# Nanobody mutants against UPF0102 protein SAMN06295998_103262

Target, UPF0102 protein SAMN06295998_103262 from Rhodobacterales: MTGEVSYLAGEAAEKSVARDYERRGYRVARARWRGAGGEIDLILERDGMVVFVEVKKSRSFTRAAMRISAAQQQRIFDAAETYLGSCPNGAMTDCRVDVALVDAFGRIEVIENAFGR

Starting nanobody (VHH), numbered sequentially along the chain: QLQLVESGGGLVQPGGSLRLSCEASGFTFSKNFFGWYRQAPGKQRELVAFIMRRGFTNYADSVKGRFTISRDNAKNTVYLQMNSLRPEDTAIYYCATWVPLNGDPDDVEDYWGKGTPVTVSS

Predicted complex (target, then binder):
Amino acid sequence: MTGEVSYLAGEAAEKSVARDYERRGYRVARARWRGAGGEIDLILERDGMVVFVEVKKSRSFTRAAMRISAAQQQRIFDAAETYLGSCPNGAMTDCRVDVALVDAFGRIEVIENAFGR
Amino acid sequence: QLQLVESGGGLVQPGGSLRLSCEASGFTFSKNFFGWYRQAPGKQRELVAFIMRRGFTNYADSVKGRFTISRDNAKNTVYLQMNSLRPEDTAIYYCATWVPLNGDPDDVEDYWGKGTPVTVSS
């Protein structure tokens, strides 16, 4: 019996990643948040740092599967700046962009600071 | 023509400081985000620090607290202040930006400077 198809839905993957970050002390500030450049899958906060997470479903956790294209980086940054503009500390807000891979079995691999690889 | 020119690299002892500059010409500077990257011999190029159009920043864990990225829109220049330098910071440092061509979100071109070498050794 294969249950893997039923848990690959995008919302389930994002919730699994959110729980993983919460176990590491992050708070979920937003999910599927739409900014000026597009939608950000997860926005997390911890100790004044804002983390923007791109969640990708993948059958393998290769470095190639973790890459974000130049166009996607631009889109994510445009949306992130909209969010950051509303933060109390404004331009002083520390931020990070991560990629989280999720496979068919719910396993998660996170690459912190995934831009520019 | 669009051009990025780095300067400020050199030889420094551990614990020392350097300030790198990246002068951008031909860009609408205030509308670009910029990154500093580095590549040590035999290693992959890695992000060091990133600055968005409105001044928001991101740092690699290995440099957080020691390096500061900043921008001066009036001078079309991005800076990397590197303090408490360590031998593992030895690398060629590159400035980079990304530009959508003709407003096409699927056609983004990256621009890189030629790099400025930094050596941290006794």

All structures here, and all judgments of whether a mutation helps or harms binding, are computed rather than measured.

## The binder's CDR2

The first mutant, p.Thr57Ile, replaces a hydroxyl-bearing CDR2 side chain with a hydrophobic one. The starting design cannot be placed reliably on the target, so the contacts of Thr57 are unknown. In this variant, the predicted interaction with the target is weakened. Its placement is also uncertain, so no contacts explain the result.

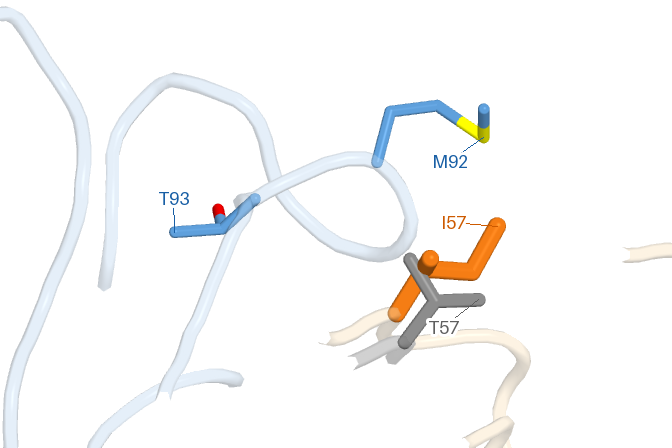
Binder mutation p.Thr57Ile near target Met92 and Thr93, with the old side chain gray, the new one orange and target residues blue. Dashes in these pictures mark polar contacts in a single prediction; the text follows the consensus of the predictions, so the two can differ.

Also made from the starting design, p.Arg53Gly removes a long, positive side chain whose partners are likewise unknown. The variant's predicted affinity sinks below that of the start. No dependable binding mode emerges to show why, and Arg53 stays.

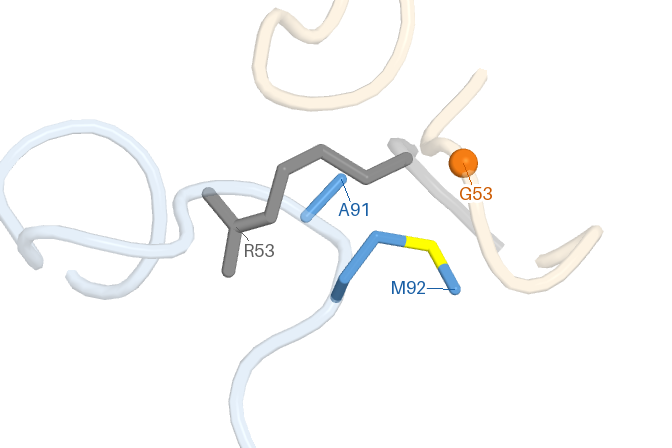
Mutation p.Arg53Gly near target Ala91 and Met92, with the old binder overlaid on the new pose.

With p.Asn58Ser, an amide with no assignable contacts gives way to a smaller hydroxyl side chain. In modelled binding, this variant outperforms the start and becomes the best design so far. The binder now has a defined position, with Ser58 lying against target Cys95 and hydrogen bonding to both that strand residue's backbone and target Asn113. A short polar group probably lets CDR2 approach the strand closely.

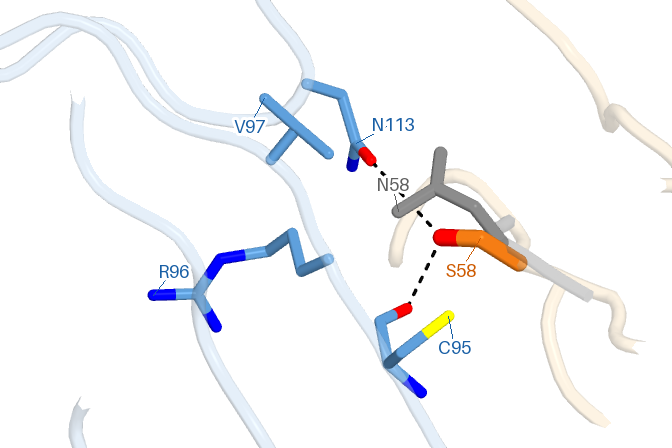
Mutation p.Asn58Ser with target Cys95, Arg96, Val97 and Asn113.

On the Ser58 background, p.Gly55Met adds a side chain where glycine only grazes target Ala91. Following this mutation, predicted binding is greatly reduced. The binder loses its defined position, perhaps because the loop needs glycine's backbone freedom or has no room for a side chain.

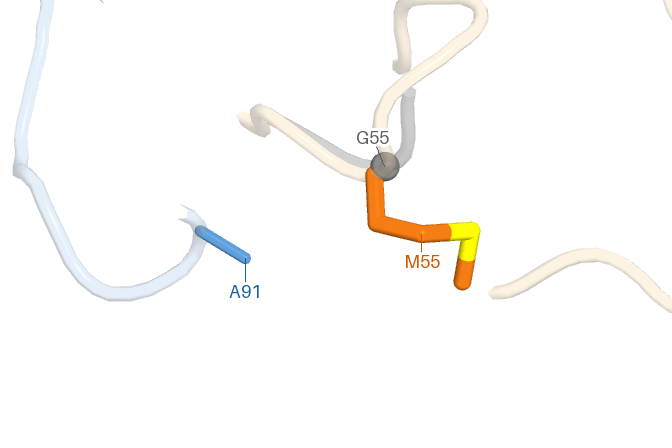
Mutation p.Gly55Met overlaid on the earlier pose, near target Ala91.

Next door, p.Arg54Ser shortens a residue that rests against Glu81 in a target helix and hydrogen bonds to it through the binder's backbone. Should the binder carry this mutation, its affinity is expected to fall steeply. The mutant cannot be placed reliably. Serine could still make the backbone bond, so the loss may reflect arginine's packing or its positive charge near the glutamate.

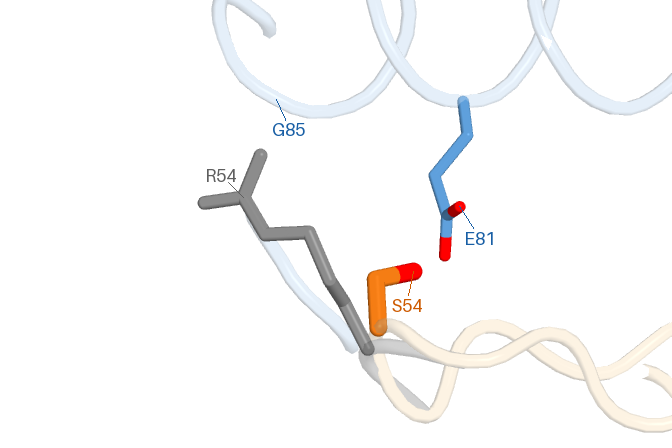
Mutation p.Arg54Ser overlaid on the earlier pose, with target Glu81 and Gly85.

## CDR3 and the target helix

In CDR3, p.Trp98Lys replaces an indole that lies against target Ala70 and Gln73. The prediction, in short, is a large setback. No trustworthy complex remains, and a flexible, charged lysine is probably a poor substitute for a broad ring covering the helix.

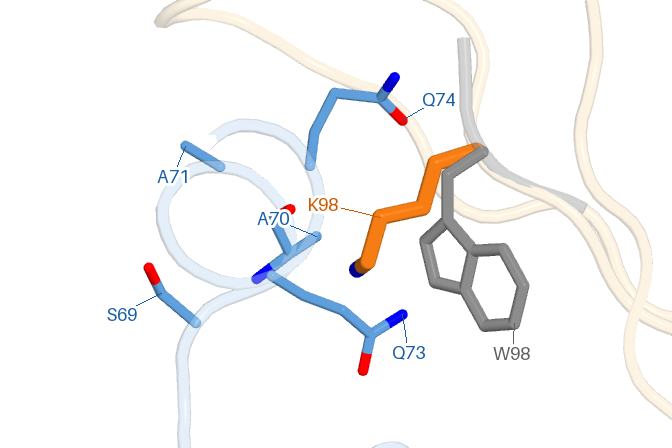
Mutation p.Trp98Lys overlaid on the earlier pose, with target Ala70, Gln73 and Gln74.

## CDR2 between the target's helix, loop and strand

The double mutant p.Phe56Tyr/p.Ser58Phe alters the binder ring that touches target Leu84, Gly90 and Ala91, along with the serine bonded to target Cys95 and Asn113. In this variant, the modelled interaction is weakened relative to the Ser58 design. Its contacts are uncertain. Burying a new hydroxyl or losing serine's hydrogen bonds could be responsible, but the two effects cannot be separated.

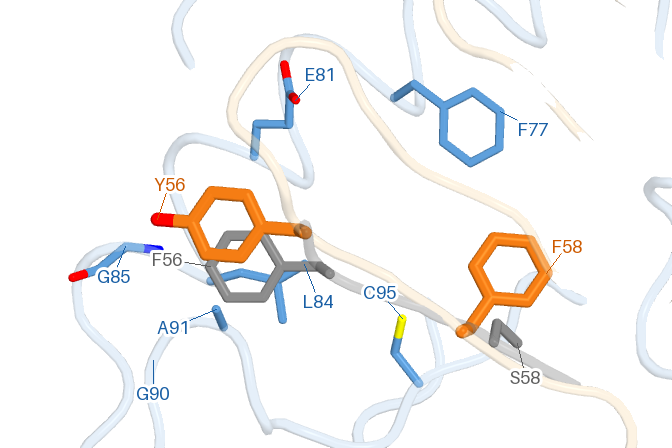
Mutations p.Phe56Tyr/p.Ser58Phe with target Phe77, Leu84, Gly90, Ala91 and Cys95.

The single mutation p.Phe56Leu offers the same target patch, Leu84, Gly90 and Ala91, a smaller aliphatic side chain. Computed affinity sinks far below that of the best design so far. The binding mode is unresolved, but the result suggests that the patch needs the size and flat shape of a phenyl ring as well as its hydrophobicity.

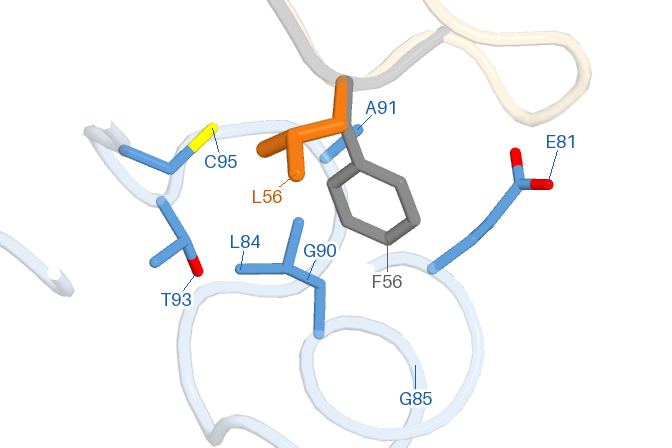
Mutation p.Phe56Leu overlaid on the earlier pose, with target Leu84, Gly90 and Ala91.

In p.Arg54Asn/p.Thr57Met, the binder gives up the arginine beside target Glu81 and a threonine that just brushes target Thr93 and Cys95. In predicted binding, the variant underperforms the best design so far by a wide margin. It has no clear position on the target. Losing arginine could be enough, as p.Arg54Ser suggests, although methionine may contribute.

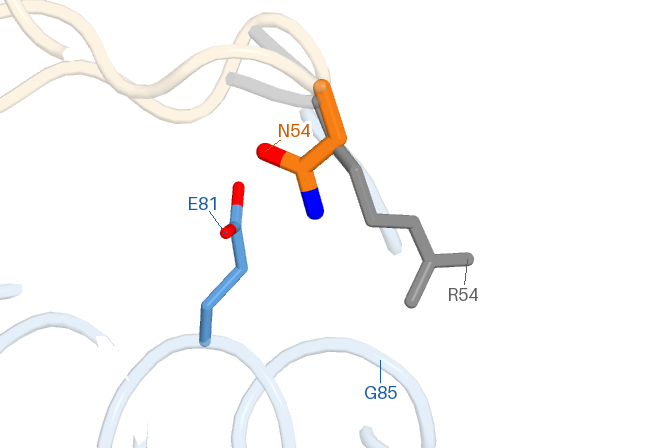
Mutation p.Arg54Asn overlaid on the earlier pose, with target Glu81 and Gly85.

The mutation p.Ser58Gln keeps the binder's partner for target Cys95 and Asn113 polar but lengthens it. Following the change, modelled binding is sharply reduced. No contacts can be assigned with confidence. Since asparagine and glutamine both trail serine, this site probably has room for only a small hydrogen-bonding group.

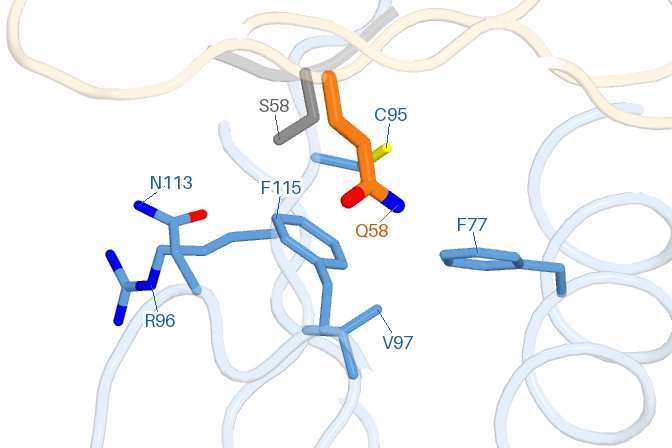
Mutation p.Ser58Gln with target Phe77, Cys95, Asn113 and Phe115.

## CDR2 and CDR1 around target Phe77

Still on the Ser58 design, p.Met52Phe puts a ring in CDR2 where methionine meets target Phe77, Glu81 and Leu84. Should the binder carry it, affinity is predicted to rise substantially, making this the best design so far. Phe52 keeps those partners and also reaches target Ala80, probably because the rigid ring fills this largely hydrophobic helix face more fully. Elsewhere, binder Arg45 gains a hydrogen bond to the backbone of target Gly116, while binder Pro100 loses its packing against target Gln74.

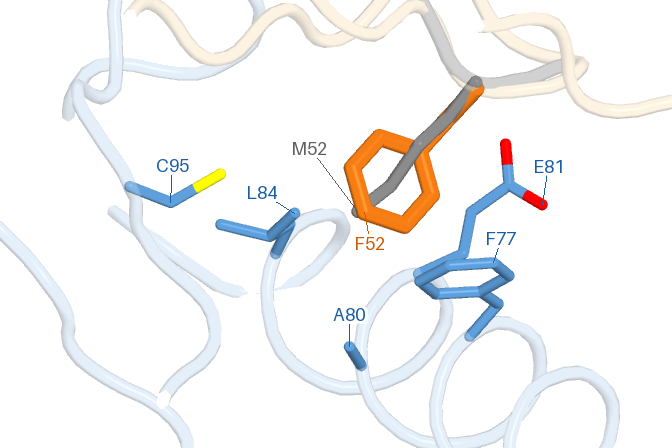
Mutation p.Met52Phe with target Phe77, Ala80, Glu81, Leu84 and Cys95.

With Phe52 retained, p.Phe33Lys replaces a CDR1 ring that sits against target Gln74, Phe77 and Asp78. In sum, the computed result is a major setback. Lys33 still touches target Phe77 and forms a salt bridge with Asp78, but the Gln74 contact goes. Binder Arg45 and Phe52 also lose their respective contacts with target Gly116 and Ala80. The charge pair apparently cannot repay the lost aromatic packing.

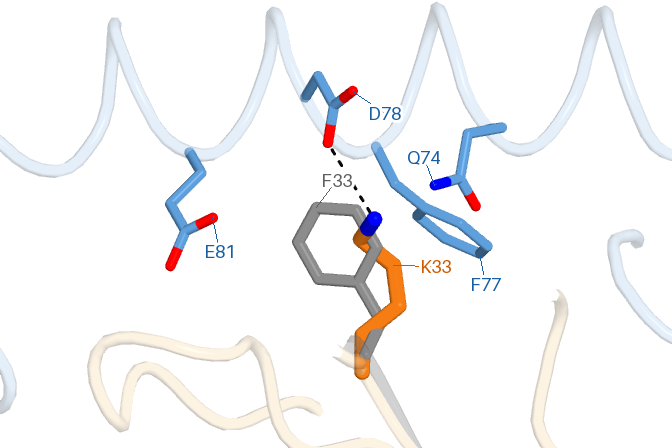
Mutation p.Phe33Lys with target Gln74, Phe77, Asp78 and Glu81.

## CDR2 and CDR3 toward the ends of the helix

The pair p.Tyr59Thr/p.Asp110Ile changes lightly engaged residues of the Phe52/Ser58 design. Tyr59 in CDR2 skims target Cys95 and Asn113, and Asp110 in CDR3 hardly reaches target Ala70. In this variant, the predicted interaction is greatly strengthened, and both mutations are carried forward. Ile110 settles against target Ala70, while Thr59 only grazes target Asp94. Binder Phe52 now meets target Cys95 and binder Trp98 hydrogen bonds to target Gln73, though the bond from binder Arg45 to target Gly116 is lost. Isoleucine plausibly suits alanine's methyl group better than a carboxylate does, but neither mutation is tested alone, so neither can take the credit.

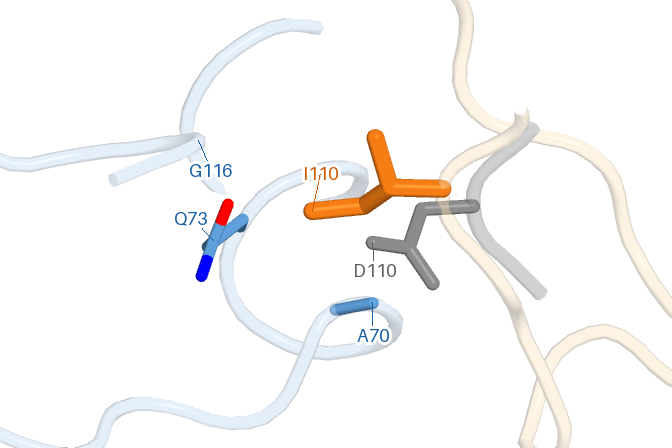
Mutation p.Asp110Ile with target Ala70, Gln73 and Gly116.

On this new background, p.Arg54Ala trims the residue that still leans on target Glu81 and makes a backbone hydrogen bond to it. Expected affinity drops far below that of the best design so far. The complex becomes uncertain, as with the serine and asparagine mutants, again pointing to a need for arginine's length or charge.

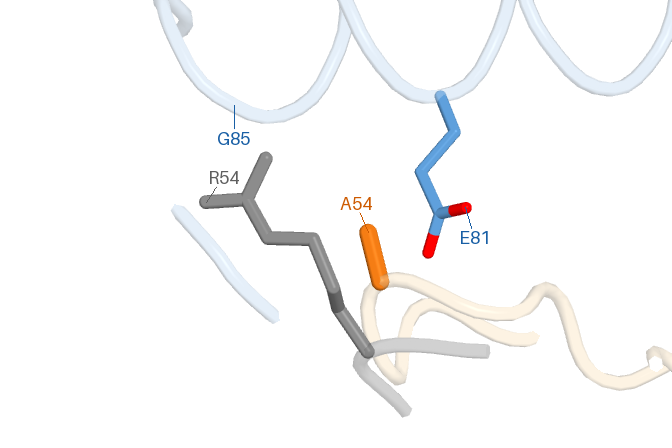
Mutation p.Arg54Ala overlaid on the earlier pose, with target Glu81 and Gly85.

The mutation p.Gly55Lys adds a positive side chain where glycine now makes glancing contact with target Glu81. The variant's computed binding markedly underperforms that of the best design so far. It cannot be positioned reliably, despite the acid nearby. Methionine fares similarly, so space or backbone geometry probably matters more here than charge.

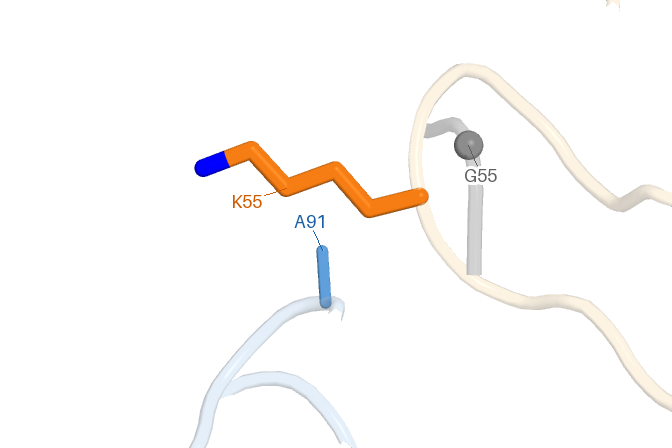
Mutation p.Gly55Lys overlaid on the earlier pose, near target Ala91.

In p.Gly55His/p.Ile110Thr, a ring replaces that glycine near target Glu81, and a smaller, polar residue replaces the isoleucine against target Ala70. Following these mutations, predicted binding is severely reduced. The new contacts are unresolved. Losing glycine may be sufficient, given the other mutants at that position, so the effect of Thr110 remains unknown.

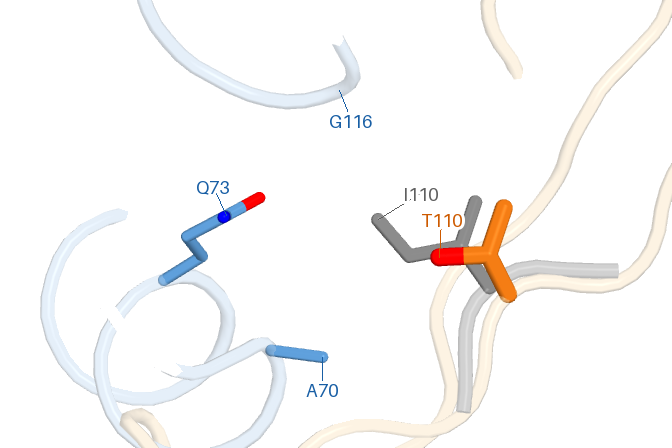
Mutation p.Ile110Thr overlaid on the earlier pose, with target Ala70, Gln73 and Gly116.

## The whole interface

The best design overall carries p.Met52Phe/p.Asn58Ser/p.Tyr59Thr/p.Asp110Ile. It is predicted to bind far better than the start, through a confidently modelled interface.

Its sequence: QLQLVESGGGLVQPGGSLRLSCEASGFTFSKNFFGWYRQAPGKQRELVAFIFRRGFTSTADSVKGRFTISRDNAKNTVYLQMNSLRPEDTAIYYCATWVPLNGDPDDVEIYWGKGTPVTVSS

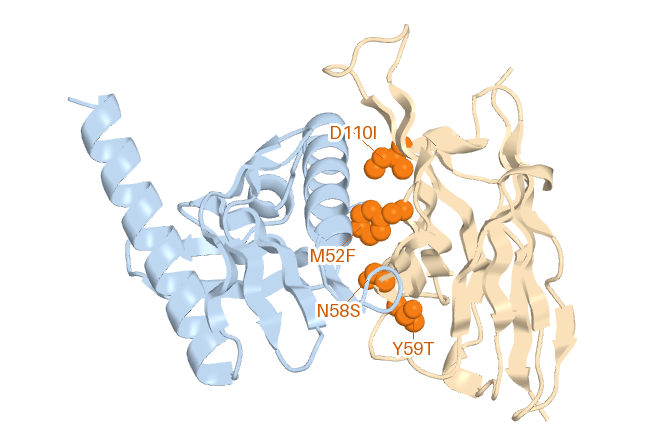
The final complex, with the target pale blue, the binder pale orange and side chains that differ from the start as orange spheres.

The predictions favor aromatic coverage of the target helix from Ala70 to Gly85. Binder Phe33, Phe50, Phe52 and Trp98 gather around target Phe77, while binder Phe56 spans the helix end and the target loop at Gly90 and Ala91. Small residues are preferred at two binder positions: glycine at 55, and serine at 58 to hydrogen bond with the backbone of target Cys95. Binder Thr59 and the hydrophobic Ile110 are favored as a pair.

The helix's acidic residues appear to suit arginine. In the final model, binder Arg53 forms salt bridges with target Asp78 and Glu81, and binder Arg54 lies against that same glutamate. Further salt bridges, untested by mutation, join binder Lys64 to target Asp94 and binder Asp106 to target Arg75.

The predictions argue against trading the binder's rings at 33 or 98 for lysine, reducing Phe56 to leucine, shortening Arg53 or Arg54, enlarging Gly55 or Ser58, and, on thinner evidence, making Thr57 more hydrophobic.